# Nanobody mutations against a bacterial DNA polymerase beta domain protein region

Target sequence: MTPLLKEARSRLEETLLAAFPDLQGVYLFGSAASGAPREDSDVDLGLLLPPGGLPPDPWKLGETGARLEGILGRPVDLVDLRRADTVFRHQVVSTGRLLLVRDPRAAAEFEMLTLSFYQKLNEERREILEEIRRTGRVLHP

Starting nanobody binder, numbered sequentially along the chain: DVQLQESGGGLVQAGGSLRLSCAASGSLLGFIRVGWWRQAPGKEREFVARINQYGFIHLADSVKGRFTISIDSAENTLALQMNRLKPEDTAVYYCFAFNPIKYWGQGTQVTVSS

All structures here are predictions, and each outcome reflects a computed assessment of the interface rather than a measurement.

## F56->R / P100->G

Binder F56 rests against target G62 and A66, while binder P100 meets target F29, F88 and Q91. What happens when they become arginine and glycine?

The modelled interface improves, and this variant becomes the current lead. R56 stays against target A66 and forms a salt bridge with E69. G100 only grazes target F88 and Q91, and binder R50 loses its packing against target D42. The new charge pair may explain the gain, but neither mutation is tested alone.

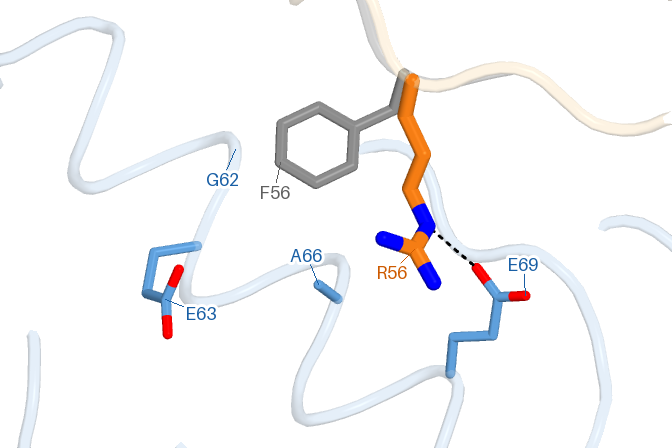
F56->R near target G62, E63, A66 and E69, with the old side chain in gray, the new one in orange and target residues in blue. Each close-up shows one of several predicted models, with close polar atoms joined by dashes; some don't hold up in repeat predictions, and the text doesn't count them.

## R33->S / G100->V

Binder R33, in CDR1, forms salt bridges with target D42, D44 and D77, and binder G100 brushes target F88 and Q91. How do serine and valine fare in their places?

The modelled interface deteriorates sharply, and the binder can no longer be placed reliably. Serine is short and neutral, so it probably leaves the clustered aspartates without a partner for their charge. Valine's share is unknown.

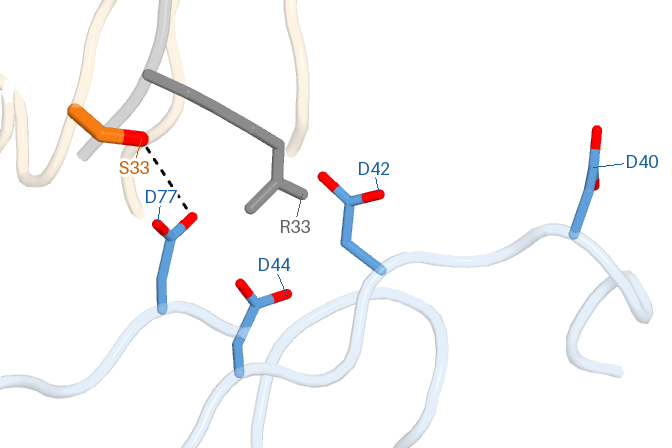
R33->S beside target D40, D42, D44 and D77.

## I32->T / Y54->S

Binder I32 sits against target F29, D77, V79 and F88. Binder Y54 lies along target P58, L61 and G62 and hydrogen-bonds to the L78 backbone. What do small polar residues do here?

They make the modelled interface deteriorate greatly, leaving its geometry uncertain. Both mutations remove nonpolar surface from largely hydrophobic patches, and serine is unlikely to reach the same backbone group. Either loss could be responsible.

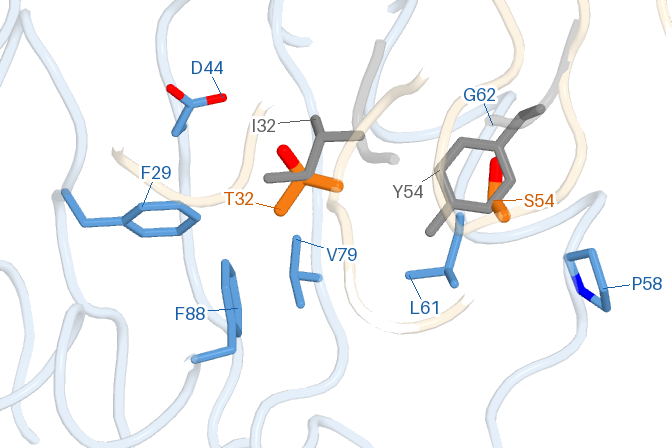
I32->T / Y54->S among target F29, P58, L61, G62, V79 and F88.

## Q53->M

In the current lead, binder Q53 hydrogen-bonds to the backbone of target L78. What follows when methionine replaces it?

The modelled interface holds about steady, and the mutation is not carried forward. M53 makes only light contact with target L78. The hydrogen bond may be worth little overall, perhaps because glutamine must shed water to form it.

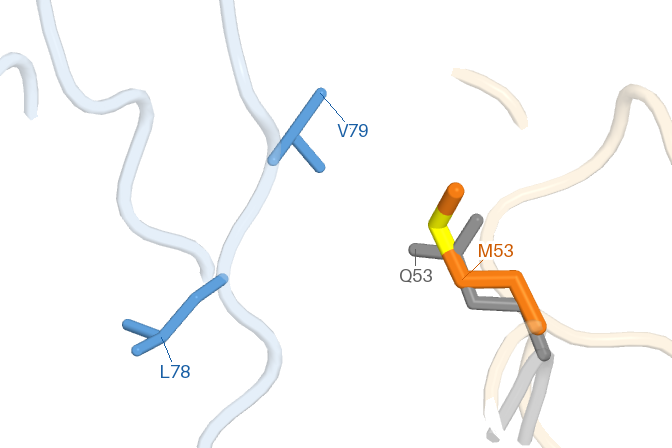
Q53->M next to target L78 and V79.

## R33->G

Binder R33 lies against target D42 and pairs its charge with D42, D44 and D77. What if glycine takes its place, with nothing else changed?

A large deterioration of the modelled interface follows, with no dependable binding arrangement. Losing this arginine is enough to do the damage, most likely through the missing salt bridges, although glycine may also loosen CDR1.

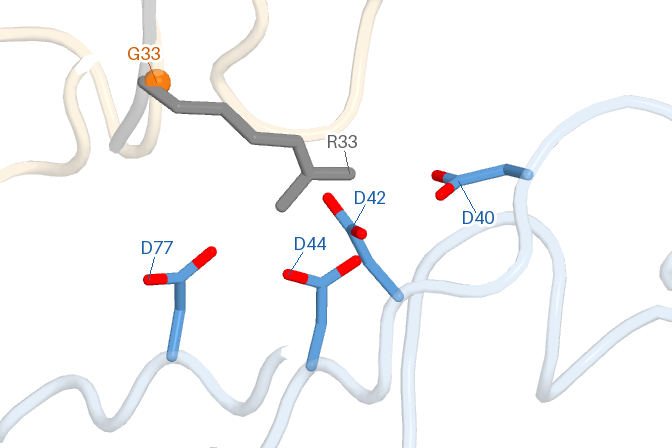
R33->G, overlaid on the earlier design's pose, with target D40, D42, D44 and D77.

## R50->V / F98->N

Binder R50 forms a salt bridge with target D42 and touches P75. In CDR3, binder F98 presses against target F29 and D44. How does a variant with valine and asparagine compare?

Its modelled interface deteriorates severely, and its contacts cannot be assigned with confidence. A charge pair and an aromatic contact are removed together, so either or both may account for the result.

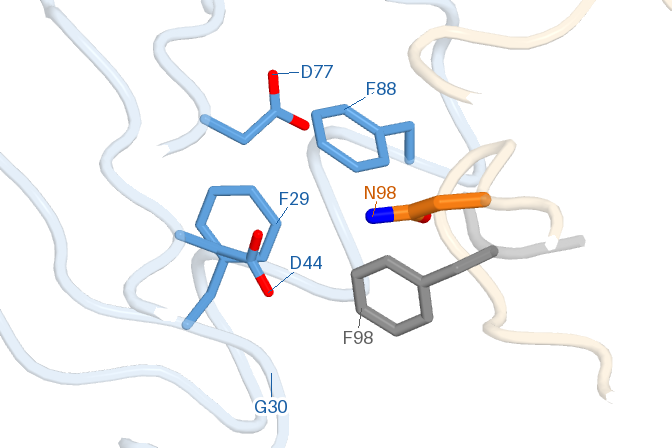
F98->N with target F29, G30, D44, D77 and F88.

## K102->Y

Binder K102, also in CDR3, hydrogen-bonds to target S31. What is the effect of tyrosine there?

With this mutation alone, the modelled interface deteriorates markedly and the binder's position becomes unclear. Tyrosine can form hydrogen bonds too, but its stiff ring may not fit where flexible lysine does. The positive charge may also suit nearby target E39 and D40, although no salt bridge to them is seen.

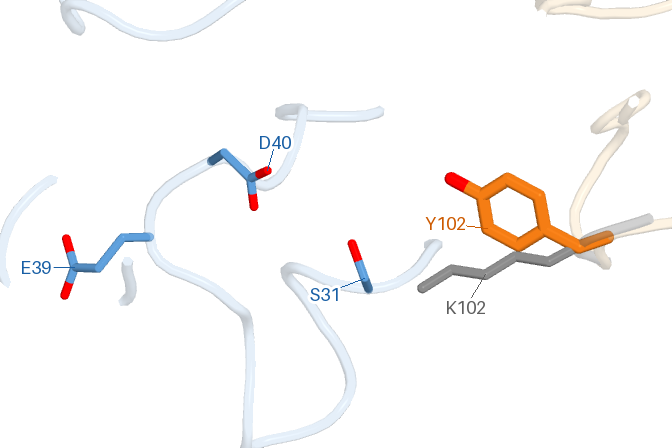
K102->Y near target S31, E39 and D40.

## R50->H

Binder R50 extends from CDR2 to target D42 and P75. What happens with histidine at this position?

The modelled interface deteriorates steeply, and no trustworthy complex emerges. Histidine is shorter and mostly uncharged at neutral pH, so it probably cannot maintain the salt bridge to target D42. The same loss of charge could have contributed in the earlier valine variant.

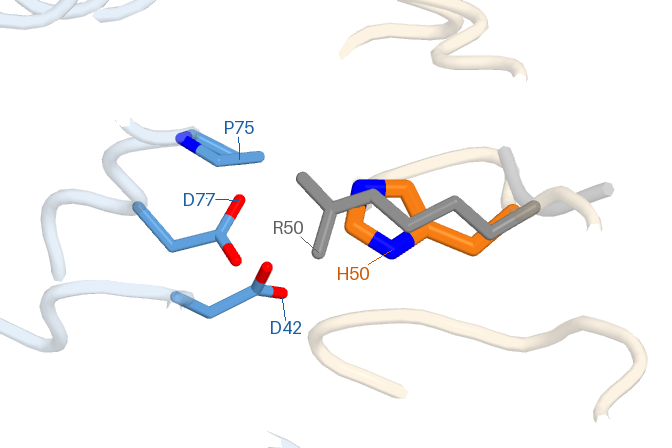
R50->H beside target D42, P75 and D77.

## R33->H / N52->W

Target D77 accepts a hydrogen bond from binder N52 and, along with target D42 and D44, pairs with binder R33. What comes of putting histidine at 33 and tryptophan at 52?

The result is a major deterioration of the modelled interface, with the binder's placement in doubt. Histidine lacks arginine's reach and dependable charge, while tryptophan may crowd target D77. Their effects cannot be separated here.

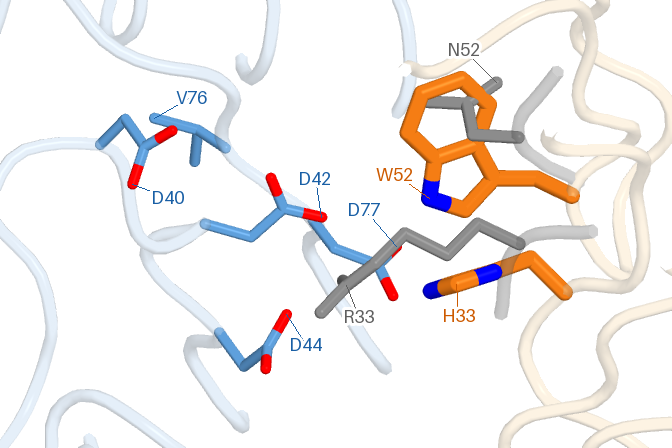
R33->H / N52->W with target D40, D42, D44, V76 and D77.

## R33->N / Y54->E

Binder R33 engages the target aspartates, and binder Y54 covers the target helix at P58, L61 and G62. How does the complex respond to asparagine and glutamate?

The modelled interface deteriorates heavily, leaving no reliable view of the new contacts. Removing a positive charge while adding a negative one probably works against this acidic surface. Glutamate also lacks the ring that lay along the helix.

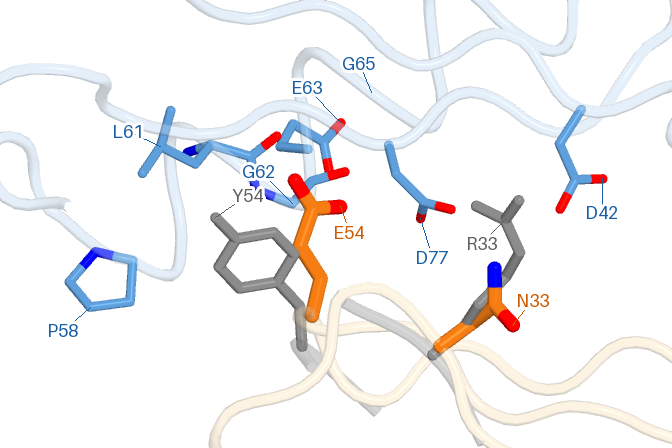
R33->N / Y54->E, overlaid on the earlier design's pose, near target D42, P58, L61, G62 and D77.

## I32->L / Q53->M / I101->G

Binder I32 touches target F29, D77, V79 and F88, binder Q53 bonds to the target L78 backbone, and binder I101 has no consistent partner. What do leucine, methionine and glycine do together?

The modelled interface improves greatly, and all three mutations enter the current lead. L32 trades target V79 for D44 while keeping its other neighbours. M53 skims target F88, and G101 skims target Q91. New packing also appears between binder N52 and target D77, binder Y54 and target L78, and binder F98 and target G30.

Leucine's different branching or glycine's flexibility may let the loops settle closer. Q53->M made little difference alone, which points toward the other mutations or the combination without isolating a cause.

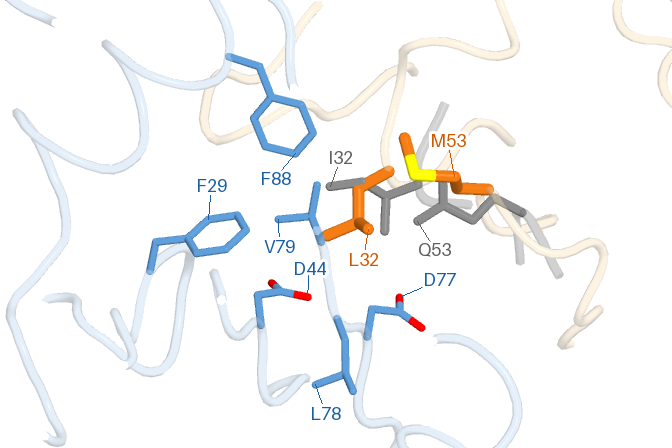
I32->L / Q53->M among target F29, D44, D77, L78, V79 and F88.

## H58->R

Binder H58 leans against P75 in a target loop. What does arginine do in its place?

It improves the modelled interface and joins the current lead. R58 still contacts target P75, while binder R50 loses its contact with that proline and binder R56 loses target A66. No new salt bridge appears, so the contacts do not explain the gain. General attraction to the acidic surface is one possibility.

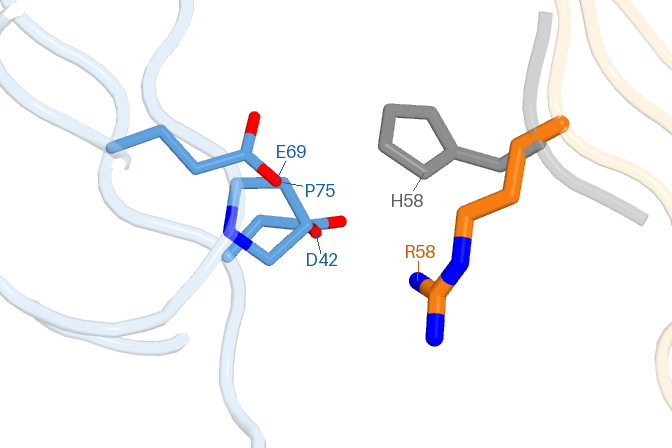
H58->R near target D42, E69 and P75.

## L32->T / R56->M / F98->W

Binder L32 fits against target F29, D44, D77 and F88, binder R56 pairs with target E69, and binder F98 meets target F29, G30 and D44. What if they become threonine, methionine and tryptophan?

The modelled interface deteriorates drastically, and the prediction gives no firm orientation. Threonine offers less nonpolar surface, methionine cannot form a salt bridge, and tryptophan may be too large. Any of these could contribute.

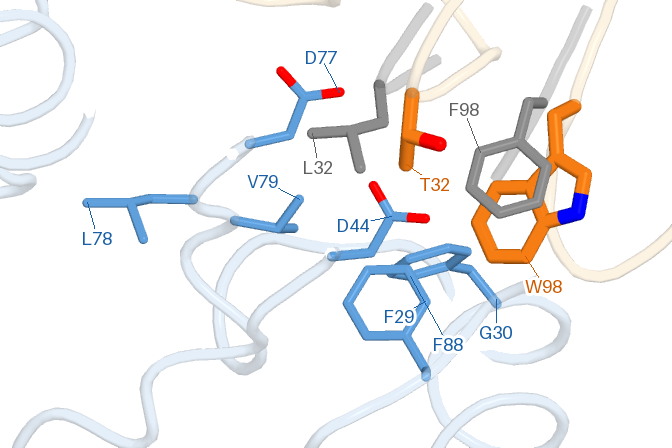
L32->T / F98->W with target F29, G30, D44, D77 and F88.

## L32->Y / R56->A

Binder L32 lies among target F29, D44, D77 and F88, and binder R56 reaches target E69. How do tyrosine and alanine compare?

Deterioration of the modelled interface is large, and the arrangement of the partners is uncertain. Tyrosine may overfill a space that suits leucine, but alanine removes a salt bridge at the same time, so crowding remains an inference.

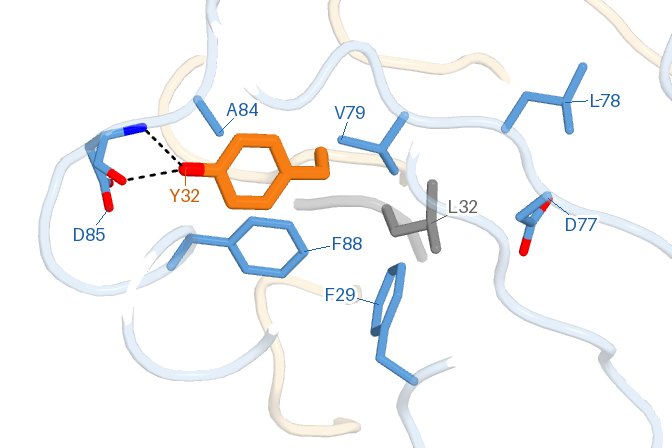
L32->Y near target F29, D77, V79, A84, D85 and F88.

## L32->I / R58->H / G101->M

Binder L32 contacts target F29, D44, D77 and F88, binder R58 touches target P75, and binder G101 brushes target Q91. What happens when 32 and 58 return to their starting residues and 101 becomes methionine?

The modelled interface deteriorates substantially, though the binder can still be placed. I32 exchanges target D44 for V79. H58 touches target P75 and E69 and hydrogen-bonds to the latter, while M101 grazes target Q91. Binder R50 gains a salt bridge to target D77, and binder R56 regains target A66.

However, binder N52, Y54 and N99 lose their packing against target D77, L78 and F88, respectively. Close fit in this region may matter more than the added polar contacts, though no single mutation can be blamed.

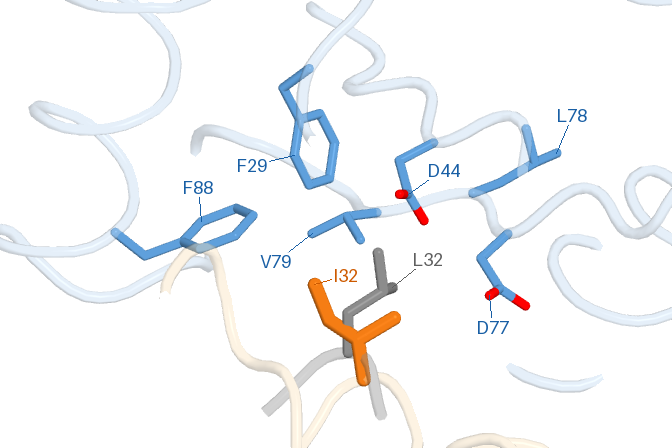
L32->I among target F29, D44, D77, L78, V79 and F88.

## R33->H / G100->H

Binder R33 bridges to target D42, D44 and D77, while binder G100 lightly meets target F29, F88, Q91 and T95. What does histidine at both positions bring?

It brings a sharp deterioration of the modelled interface, with no credible docking arrangement. Lost charge at 33 is a likely cause, and a ring at 100 may also crowd the target helix.

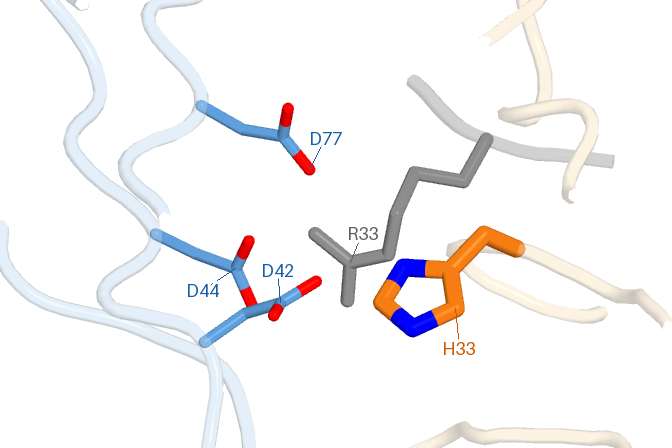
R33->H beside target D42, D44 and D77.

## R33->N / N99->L

Binder R33 faces the target's aspartate cluster, and binder N99 rests against target F88. How does the design fare with asparagine at 33 and leucine at 99?

The modelled interface deteriorates by a wide margin, and the new contacts remain unresolved. Leucine could in principle suit a phenylalanine neighbour, but the loss of arginine probably masks whatever it does.

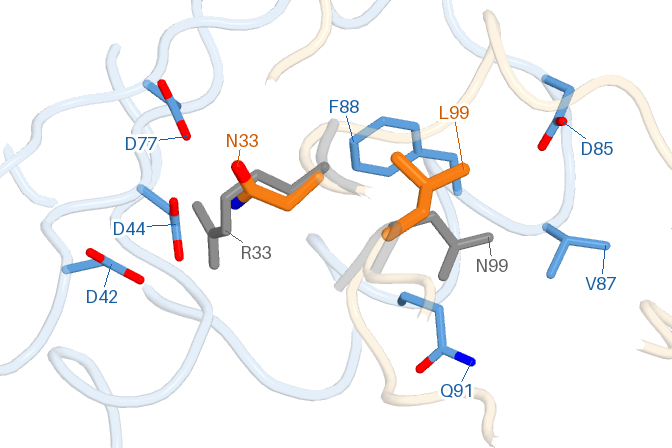
R33->N / N99->L, overlaid on the earlier design's pose, with target D42, D44, D77, V87, F88 and Q91.

## R33->S

In the current lead, binder R33 retains its salt bridges to target D42, D44 and D77. What does serine do as the only mutation?

Once more the modelled interface deteriorates strongly, and the binder has no well-defined position. This agrees with glycine alone and with the variants containing histidine or asparagine, suggesting that the site needs a long, positively charged side chain.

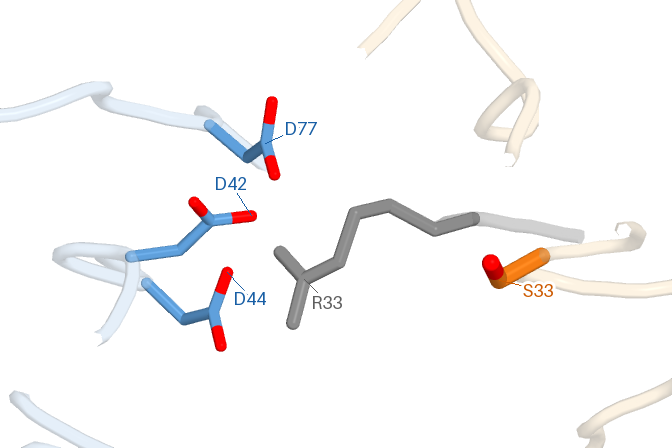
R33->S with target D42, D44 and D77.

## What this target wants from a binder

The best design carries I32->L / Q53->M / F56->R / H58->R / P100->G / I101->G, and its modelled interface is confidently predicted and greatly improved over the start.

Final sequence: DVQLQESGGGLVQAGGSLRLSCAASGSLLGFLRVGWWRQAPGKEREFVARINMYGRIRLADSVKGRFTISIDSAENTLALQMNRLKPEDTAVYYCFAFNGGKYWGQGTQVTVSS

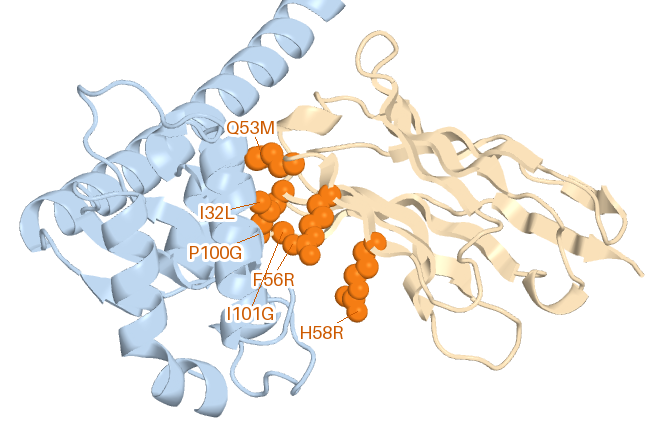
The whole final complex, with the target in pale blue, the binder in pale orange and side chains that differ from the start as orange spheres.

The predictions favor long, positive side chains facing the target's acidic surface. Binder R33 pairs with target D42, D44 and D77, binder R50 pairs with target D42, and binder K102 hydrogen-bonds to target S31. Single mutations support keeping each of them. Arginine is also favored over histidine at binder position 58, beside target P75. Binder R56, opposite target E69, appears useful, although it is only ever changed alongside other residues.

Around these charges, the favored designs fit closely against nonpolar target residues. Binder L32 supplies a medium aliphatic side chain at target F29 and F88, binder F98 a ring at target F29 and G30, and binder Y54 a ring along the target helix at P58 to G62, with a hydrogen bond to the L78 backbone. Binder N52 and N99 add contacts with target D77 and F88. Glycines at binder positions 100 and 101 are compatible with this fit, and position 53 accepts glutamine or methionine.

The predictions argue most directly against giving up the positive residues at binder positions 33, 50 and 102. With less certainty, because the mutations come in combinations, they also disfavor small polar residues at 32, 54 and 98, bulkier rings at 32, 52 and 98, and negative charge at 54.